The surface that the binder covers on this NADH-flavin reductase from Pseudomonadaceae is formed mostly by helices, with loops contributing the rest. It mixes leucine, isoleucine, alanine and threonine side chains with charged ones, several of them arginines. The binder is a three-helix miniprotein of 80 residues that faces this surface with its second and third helices.

Target sequence: MKNLETRLLKFALYGAQSSLGSALLAQLLTRQHEGIAILDDLNALTARPGLRAKKGDLFDALSVSESVAGADGVIAVLSSPRLPAGDQQDHTRTPRRQLEAIESLALGLPRVKVDRLLLIGDFDWLEATAPPLGDLATRLGDALKDSPLRWTLVNAPQVPDGLSIDELGTPGATPDEATRTRLLGFAACVVDELVEPHHLGQRMNVRV

Starting binder sequence: GGEEIERARRILDEELREVEEVEDEKVLERFVLTAMGLFLKMDPKYVRDPRLRERWRRFWRVFRALERRAFRRIREVQAQ

Backbone model:
Amino acid sequence: MKNLETRLLKFALYGAQSSLGSALLAQLLTRQHEGIAILDDLNALTARPGLRAKKGDLFDALSVSESVAGADGVIAVLSSPRLPAGDQQDHTRTPRRQLEAIESLALGLPRVKVDRLLLIGDFDWLEATAPPLGDLATRLGDALKDSPLRWTLVNAPQVPDGLSIDELGTPGATPDEATRTRLLGFAACVVDELVEPHHLGQRMNVRV
Amino acid sequence: GGEEIERARRILDEELREVEEVEDEKVLERFVLTAMGLFLKMDPKYVRDPRLRERWRRFWRVFRALERRAFRRIREVQAQ
Repeated sequence: MKNLETRLLKFALYGAQSSLGSALLAQLLTRQHEGIAILDDLNALTARPGLRAKKGDLFDALSVSESVAGADGVIAVLSSPRLPAGDQQDHTRTPRRQLEAIESLALGLPRVKVDRLLLIGDFDWLEATAPPLGDLATRLGDALKDSPLRWTLVNAPQVPDGLSIDELGTPGATPDEATRTRLLGFAACVVDELVEPHHLGQRMNVRV
Repeated sequence: GGEEIERARRILDEELREVEEVEDEKVLERFVLTAMGLFLKMDPKYVRDPRLRERWRRFWRVFRALERRAFRRIREVQAQ
């Protein structure tokens, strides 16, 4: 086998403290890629080979640049209940908050020549035309359009939280095995798209 | 070491032949979760013995093909 089949890539991940984050890390690591979890608290994830943690603030473009420098791409799980936000007080998961994260990423990533960005969240509100959501949708479109990023948007599946990468194969752990498997199937599609993209500048639908 | 990987390979080779015939999606789910859990404990990138590492890499390529077929089969069973 040639070295190209074992090429190791490095991906930064926002929203790692979530079921989707755990499933994405599992897929990245089982494909022999490396993960950099960007966190408020470095002790929030158990250390393991191939997985590093860095402290960072998703909502500060300079912090984004520092956190993702050297990565081959970025995944942001904007649907996560635990996004790294530094000292910010607004922890709600709203269209405005998603827009703020995306604007931060669109400014921060180009500064360190990282261009691959996959965003997982709730994006159905982008169809709105009436204020206030219509204005936010236009602003999000402009932020991505004006950026040099190779981006993809993916709606997050509705899933319970609680999946730990350490308990992935543990019988009886939460969430149940059907839910864990659904999450892994979703994550497989996402990592496939991340590495070999077919939906650049588009929304991608993932059926799981 | 090498004995455990060879045993795992034989098990996966047997399951690969049969994954298309499995009707119980819970068996498929358990198989996928167990196999990925095993990899996360024994990532070949960190295996020091080069012969064992290469055997493990070959094993994992077979698992990656099986994993995709298992996910497809799980979806097929759920749609019935």

All structures and binding effects described here are computed, and none is measured. Each candidate is made from the best binder so far, called the working design, and is compared with it.

The first candidate changes L to S at position 33, in helix 2, and is predicted to bind far worse. The leucine rests against L168, E177 and R180 of the target, whereas with serine no reliable bound arrangement emerges. A small polar side chain probably cannot cover that leucine and the carbon stems of the charged residues.

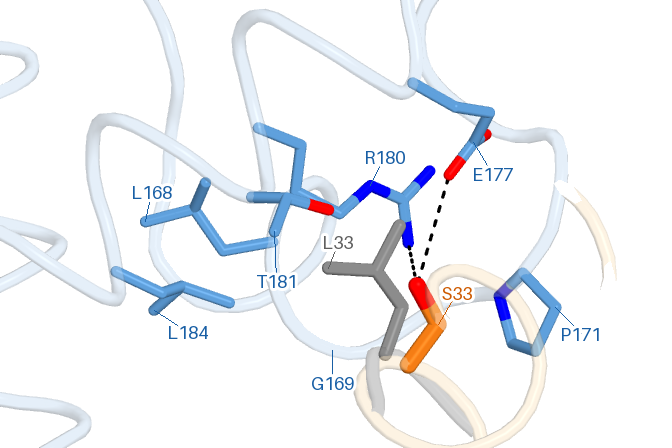
L to S at position 33, with the old side chain gray, the new one orange and target residues, including L168, E177 and R180, blue. The close-ups each come from a single predicted structure, whose polar contacts are dashed; only those that persist from model to model count as bonds in the text.

Combining L to Q at position 40 with Y to L at position 46, both in helix 2, has a strongly negative predicted effect. Binder L40 sits among target A26, L29, T30 and I165, while binder Y46 lies against target P49 and hydrogen-bonds to the backbone of G50. The candidate cannot be placed with confidence. An amide in a largely nonpolar site, the loss of the tyrosine's hydrogen bond, or both may be responsible.

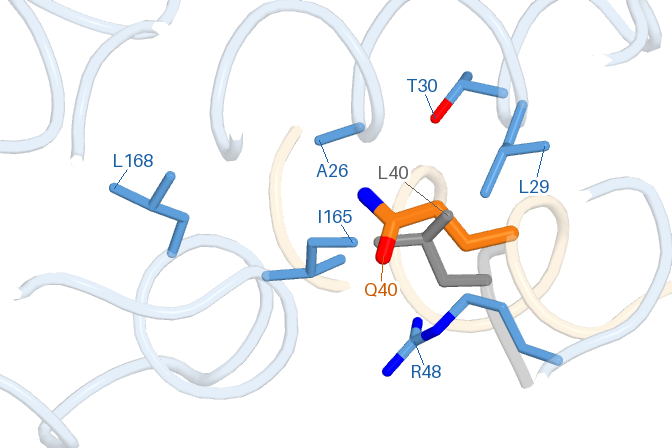
L to Q at position 40, with target A26, L29, T30 and I165.

A single change of L to P at position 40 is predicted to be severely damaging. Again, no dependable complex is found. Proline cannot reach as far as leucine toward the target's nonpolar side chains, and because it lacks a backbone amide hydrogen it may also distort helix 2.

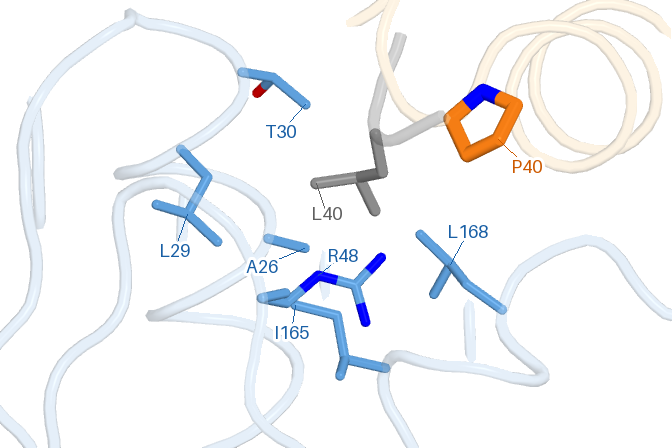
L to P at position 40, laid onto the earlier design's pose beside target A26, L29, T30 and I165.

With M to K at position 36, a turn earlier in the same helix, the candidate is predicted to bind much worse. Methionine fits against target A26, Q27, T30 and L184, but lysine leaves the binder's placement uncertain. Both side chains are long and flexible, so the likely cost is burying a charge among uncharged residues.

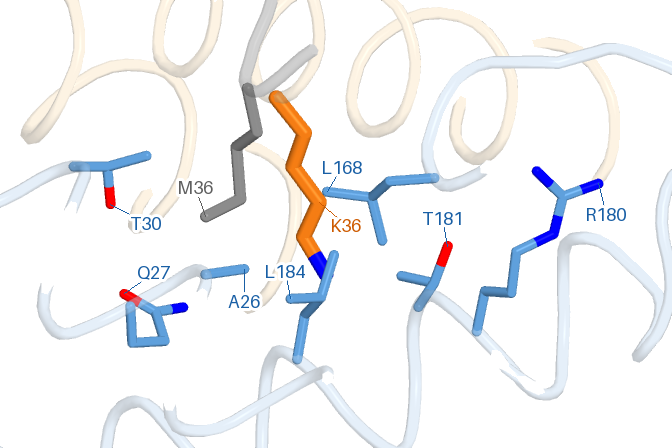
M to K at position 36, laid onto the earlier design's pose beside target A26, Q27, T30 and L184.

Near the end of helix 3, Q to R at position 78 is predicted to be advantageous. The glutamine has no lasting contact with the target, whereas arginine hydrogen-bonds to the backbone of target A178 and lies along R182. These gains appear to outweigh the closeness of like charges, and the candidate becomes the working design.

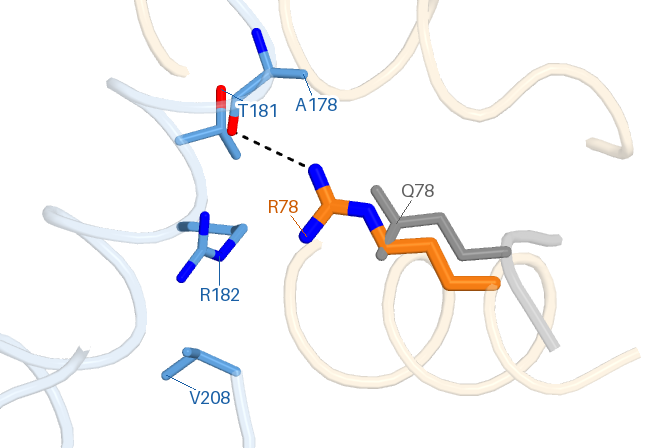
Q to R at position 78, with target A178, T181, R182 and V208.

For I to L at position 5 together with E to Q at position 29, the predicted effect is negative. Position 5, in helix 1, has no steady target contact with either residue, and position 29, in helix 2, keeps its packing against target A178 and T181. Elsewhere, binder F71 loses contact with target A188, and binder R78 loses its hydrogen bond. These indirect losses may explain the result, but cannot be traced to either change. Neither is kept.

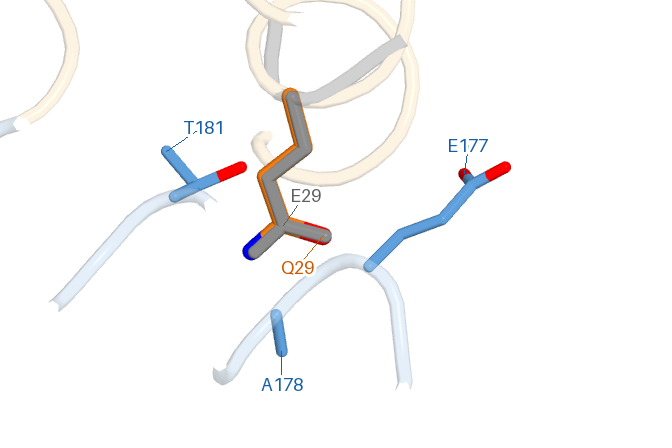
E to Q at position 29, with target E177, A178 and T181.

Changing R to M at position 78 gives a candidate predicted to bind far worse. Methionine cannot donate arginine's hydrogen bond and only grazes target N205. The binder moves, so that its E29 leaves target A178 and its L33 leaves target L168 and E177. New contacts, including a salt bridge from binder R64 to target D192, apparently fail to compensate, and the arginine stays.

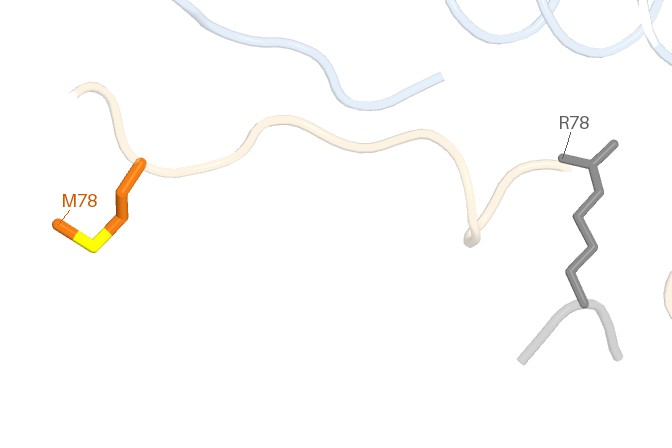
R to M at position 78, with the old binder laid onto the new pose and no target residue near enough to draw.

The next candidate pairs K to R at position 26 with E to Q at position 29, and the predicted effect is strongly positive. Local contacts in helix 2 do not explain this, since position 26 makes no steady target contact before or after and Q29 still meets target A178 and T181. The binder does settle differently: its L40 gains target L168, its P44 gains P49 and its W60 gains Q32, while its L33 gives up target L168 and its M36 gives up A26 and Q27. Q29 has now appeared in pairs with opposite outcomes, and neither change is tested alone, so the credit belongs to the pair. Both enter the working design.

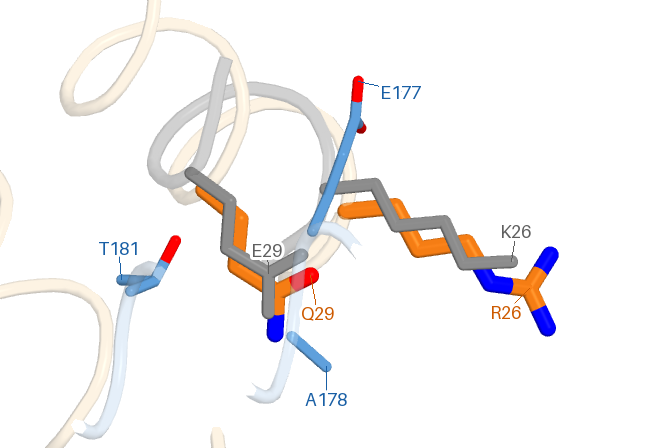
E to Q at position 29 and K to R at position 26, with target E177, A178 and T181.

V to L at position 32, in helix 2, with R to W at position 64, in helix 3, is predicted to be highly damaging. Valine packs against target T181, which the larger leucine only brushes. Tryptophan keeps the contact with target R31 and removes a pairing of like charges, yet the recent contacts of binder L40 with target L168 and binder P44 with target P49 disappear. Either larger side chain could be upsetting the fit, and both are discarded.

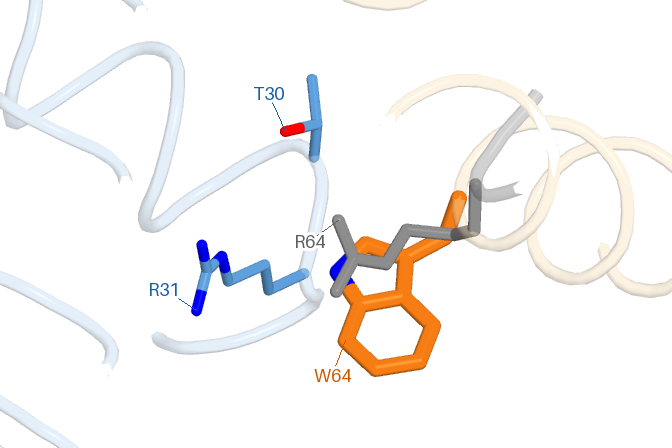
R to W at position 64, with target T30 and R31.

Further along helix 3, F to W at position 71 yields a candidate predicted to bind much worse. Phenylalanine lies on target L184 and G185, and tryptophan extends this to T181 and A188. However, binder L40 again trades target L168 for other neighbours, binder P44 leaves target P49, and binder F63 leaves target T30. The bigger ring seems to gain local contact at the expense of the overall fit, so phenylalanine remains.

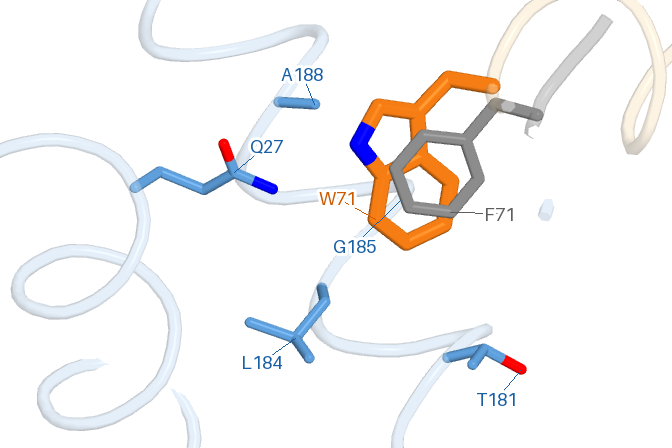
F to W at position 71, with target T181, L184, G185 and A188.

Together, V to Q at position 47 and R to K at position 57 are predicted to be tolerated, with no clear gain or loss. In the loop, valine has no steady target contact and glutamine scarcely reaches target Q32. In helix 3, lysine preserves arginine's salt bridge to target E5, which plausibly explains the neutral result. The working design is unchanged.

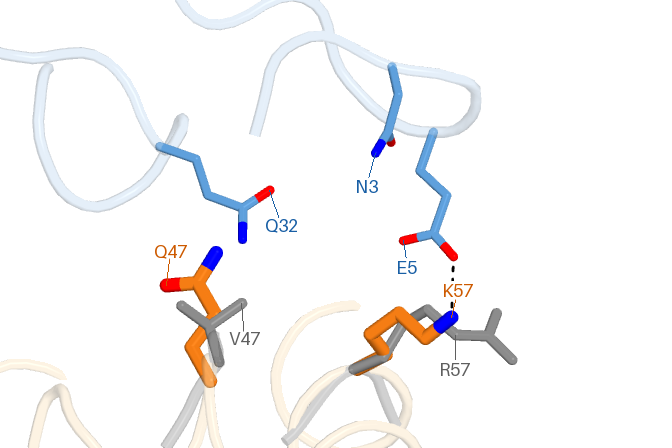
R to K at position 57 and V to Q at position 47, with target N3, E5 and Q32.

The candidate with P to A at position 44, late in helix 2, is predicted to bind better. Proline rests on target P49, whereas alanine only skims target R48 and P49. In exchange, binder V47 and R48 close onto target P49, and binder W56 meets target Q32. A smaller, less constrained residue may let the adjoining loop approach the target. This change is carried forward.

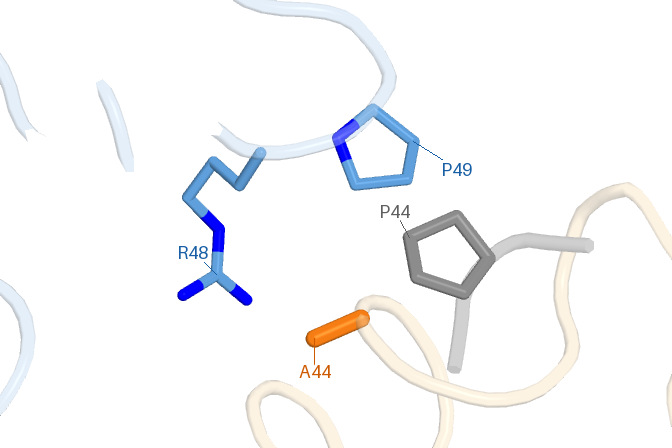
P to A at position 44, with the old binder laid onto the new pose beside target R48 and P49.

The predicted effect of R to V at position 61, in helix 3, is neutral. Neither side chain engages the target consistently, and although binder W56 loses target Q32, this seems to cost little. The change is not adopted.

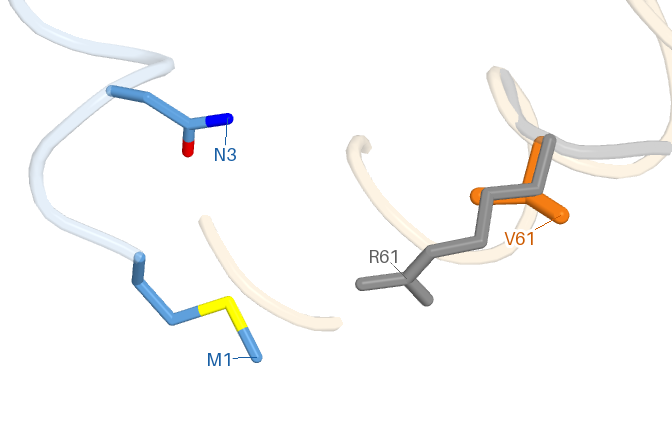
R to V at position 61, with target M1 and N3.

In the same helix, E to D at position 67 is predicted to be very damaging. Glutamate hydrogen-bonds to target Q27, and with aspartate the binder has no convincing placement. The charge is the same, which suggests that reach matters, since a side chain one methylene shorter may miss its partner. Glutamate is retained.

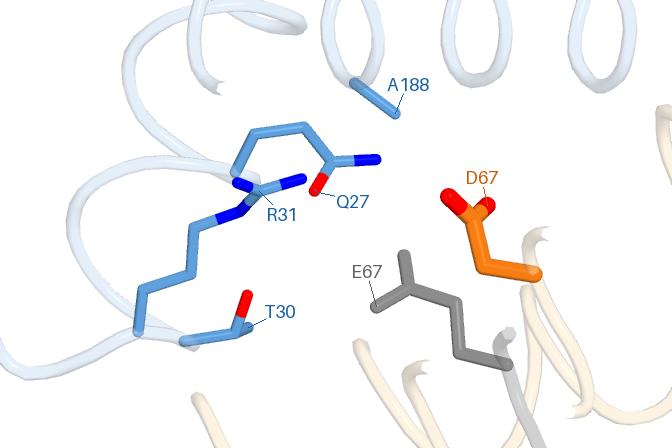
E to D at position 67, with target Q27, T30, R31 and A188.

With E to M at position 15 and R to N at position 48, the candidate is predicted to bind about as well as the working design. Position 15, in helix 1, has no persistent target contact in either form. In the loop, asparagine touches target P49 more lightly than arginine does, so that packing appears dispensable. Neither change is kept.

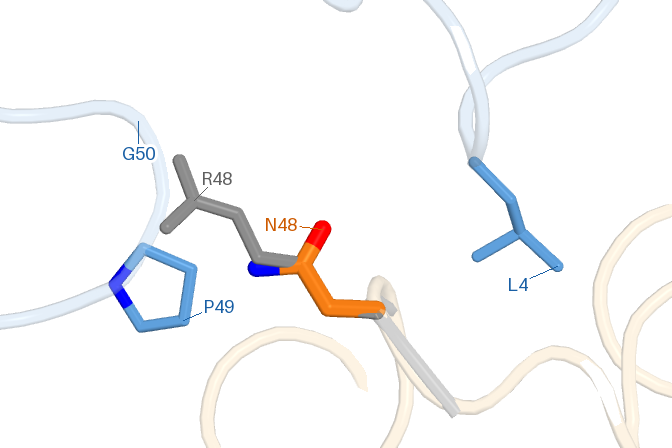
R to N at position 48, with target L4, P49 and G50.

The best design overall therefore carries K to R at position 26, E to Q at position 29, P to A at position 44 and Q to R at position 78. It is predicted to bind far better than the starting binder, with a confidently modelled interface.

Final binder sequence: GGEEIERARRILDEELREVEEVEDERVLQRFVLTAMGLFLKMDAKYVRDPRLRERWRRFWRVFRALERRAFRRIREVRAQ

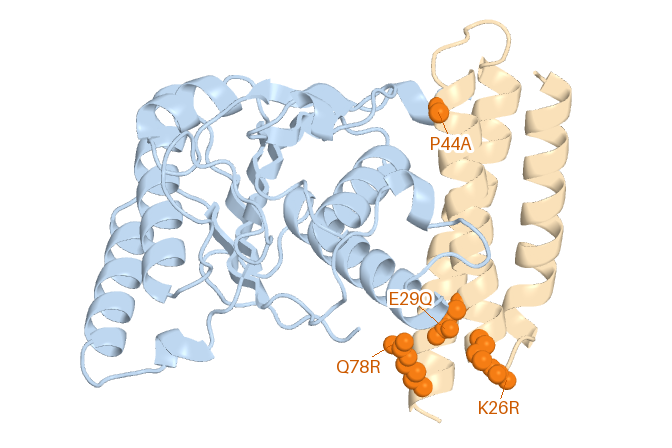
The final complex, with the target pale blue, the binder pale orange and the side chains that differ from the start as orange spheres.

Against this target, the predictions favor a binder with a nonpolar face on helix 2: L33 against target E177 and R180, M36 against target T30 and L184, and L40 against target A26, I165 and L168. On helix 3 they favor a glutamate at position 67, long enough to reach target Q27, and phenylalanine at position 71 over target L184 and G185. At the margins they prefer alanine to proline at position 44, R26 and Q29 as a pair, and arginine over glutamine or methionine at position 78, although that arginine has no steady target contact in the final complex. Binder positions 15, 47, 48, 57 and 61 tolerate the changes tried. What the predictions disfavor is a small polar residue, a charge or a proline in the nonpolar face, a shorter acid at position 67, and extra bulk at position 71 or at positions 32 and 64 together.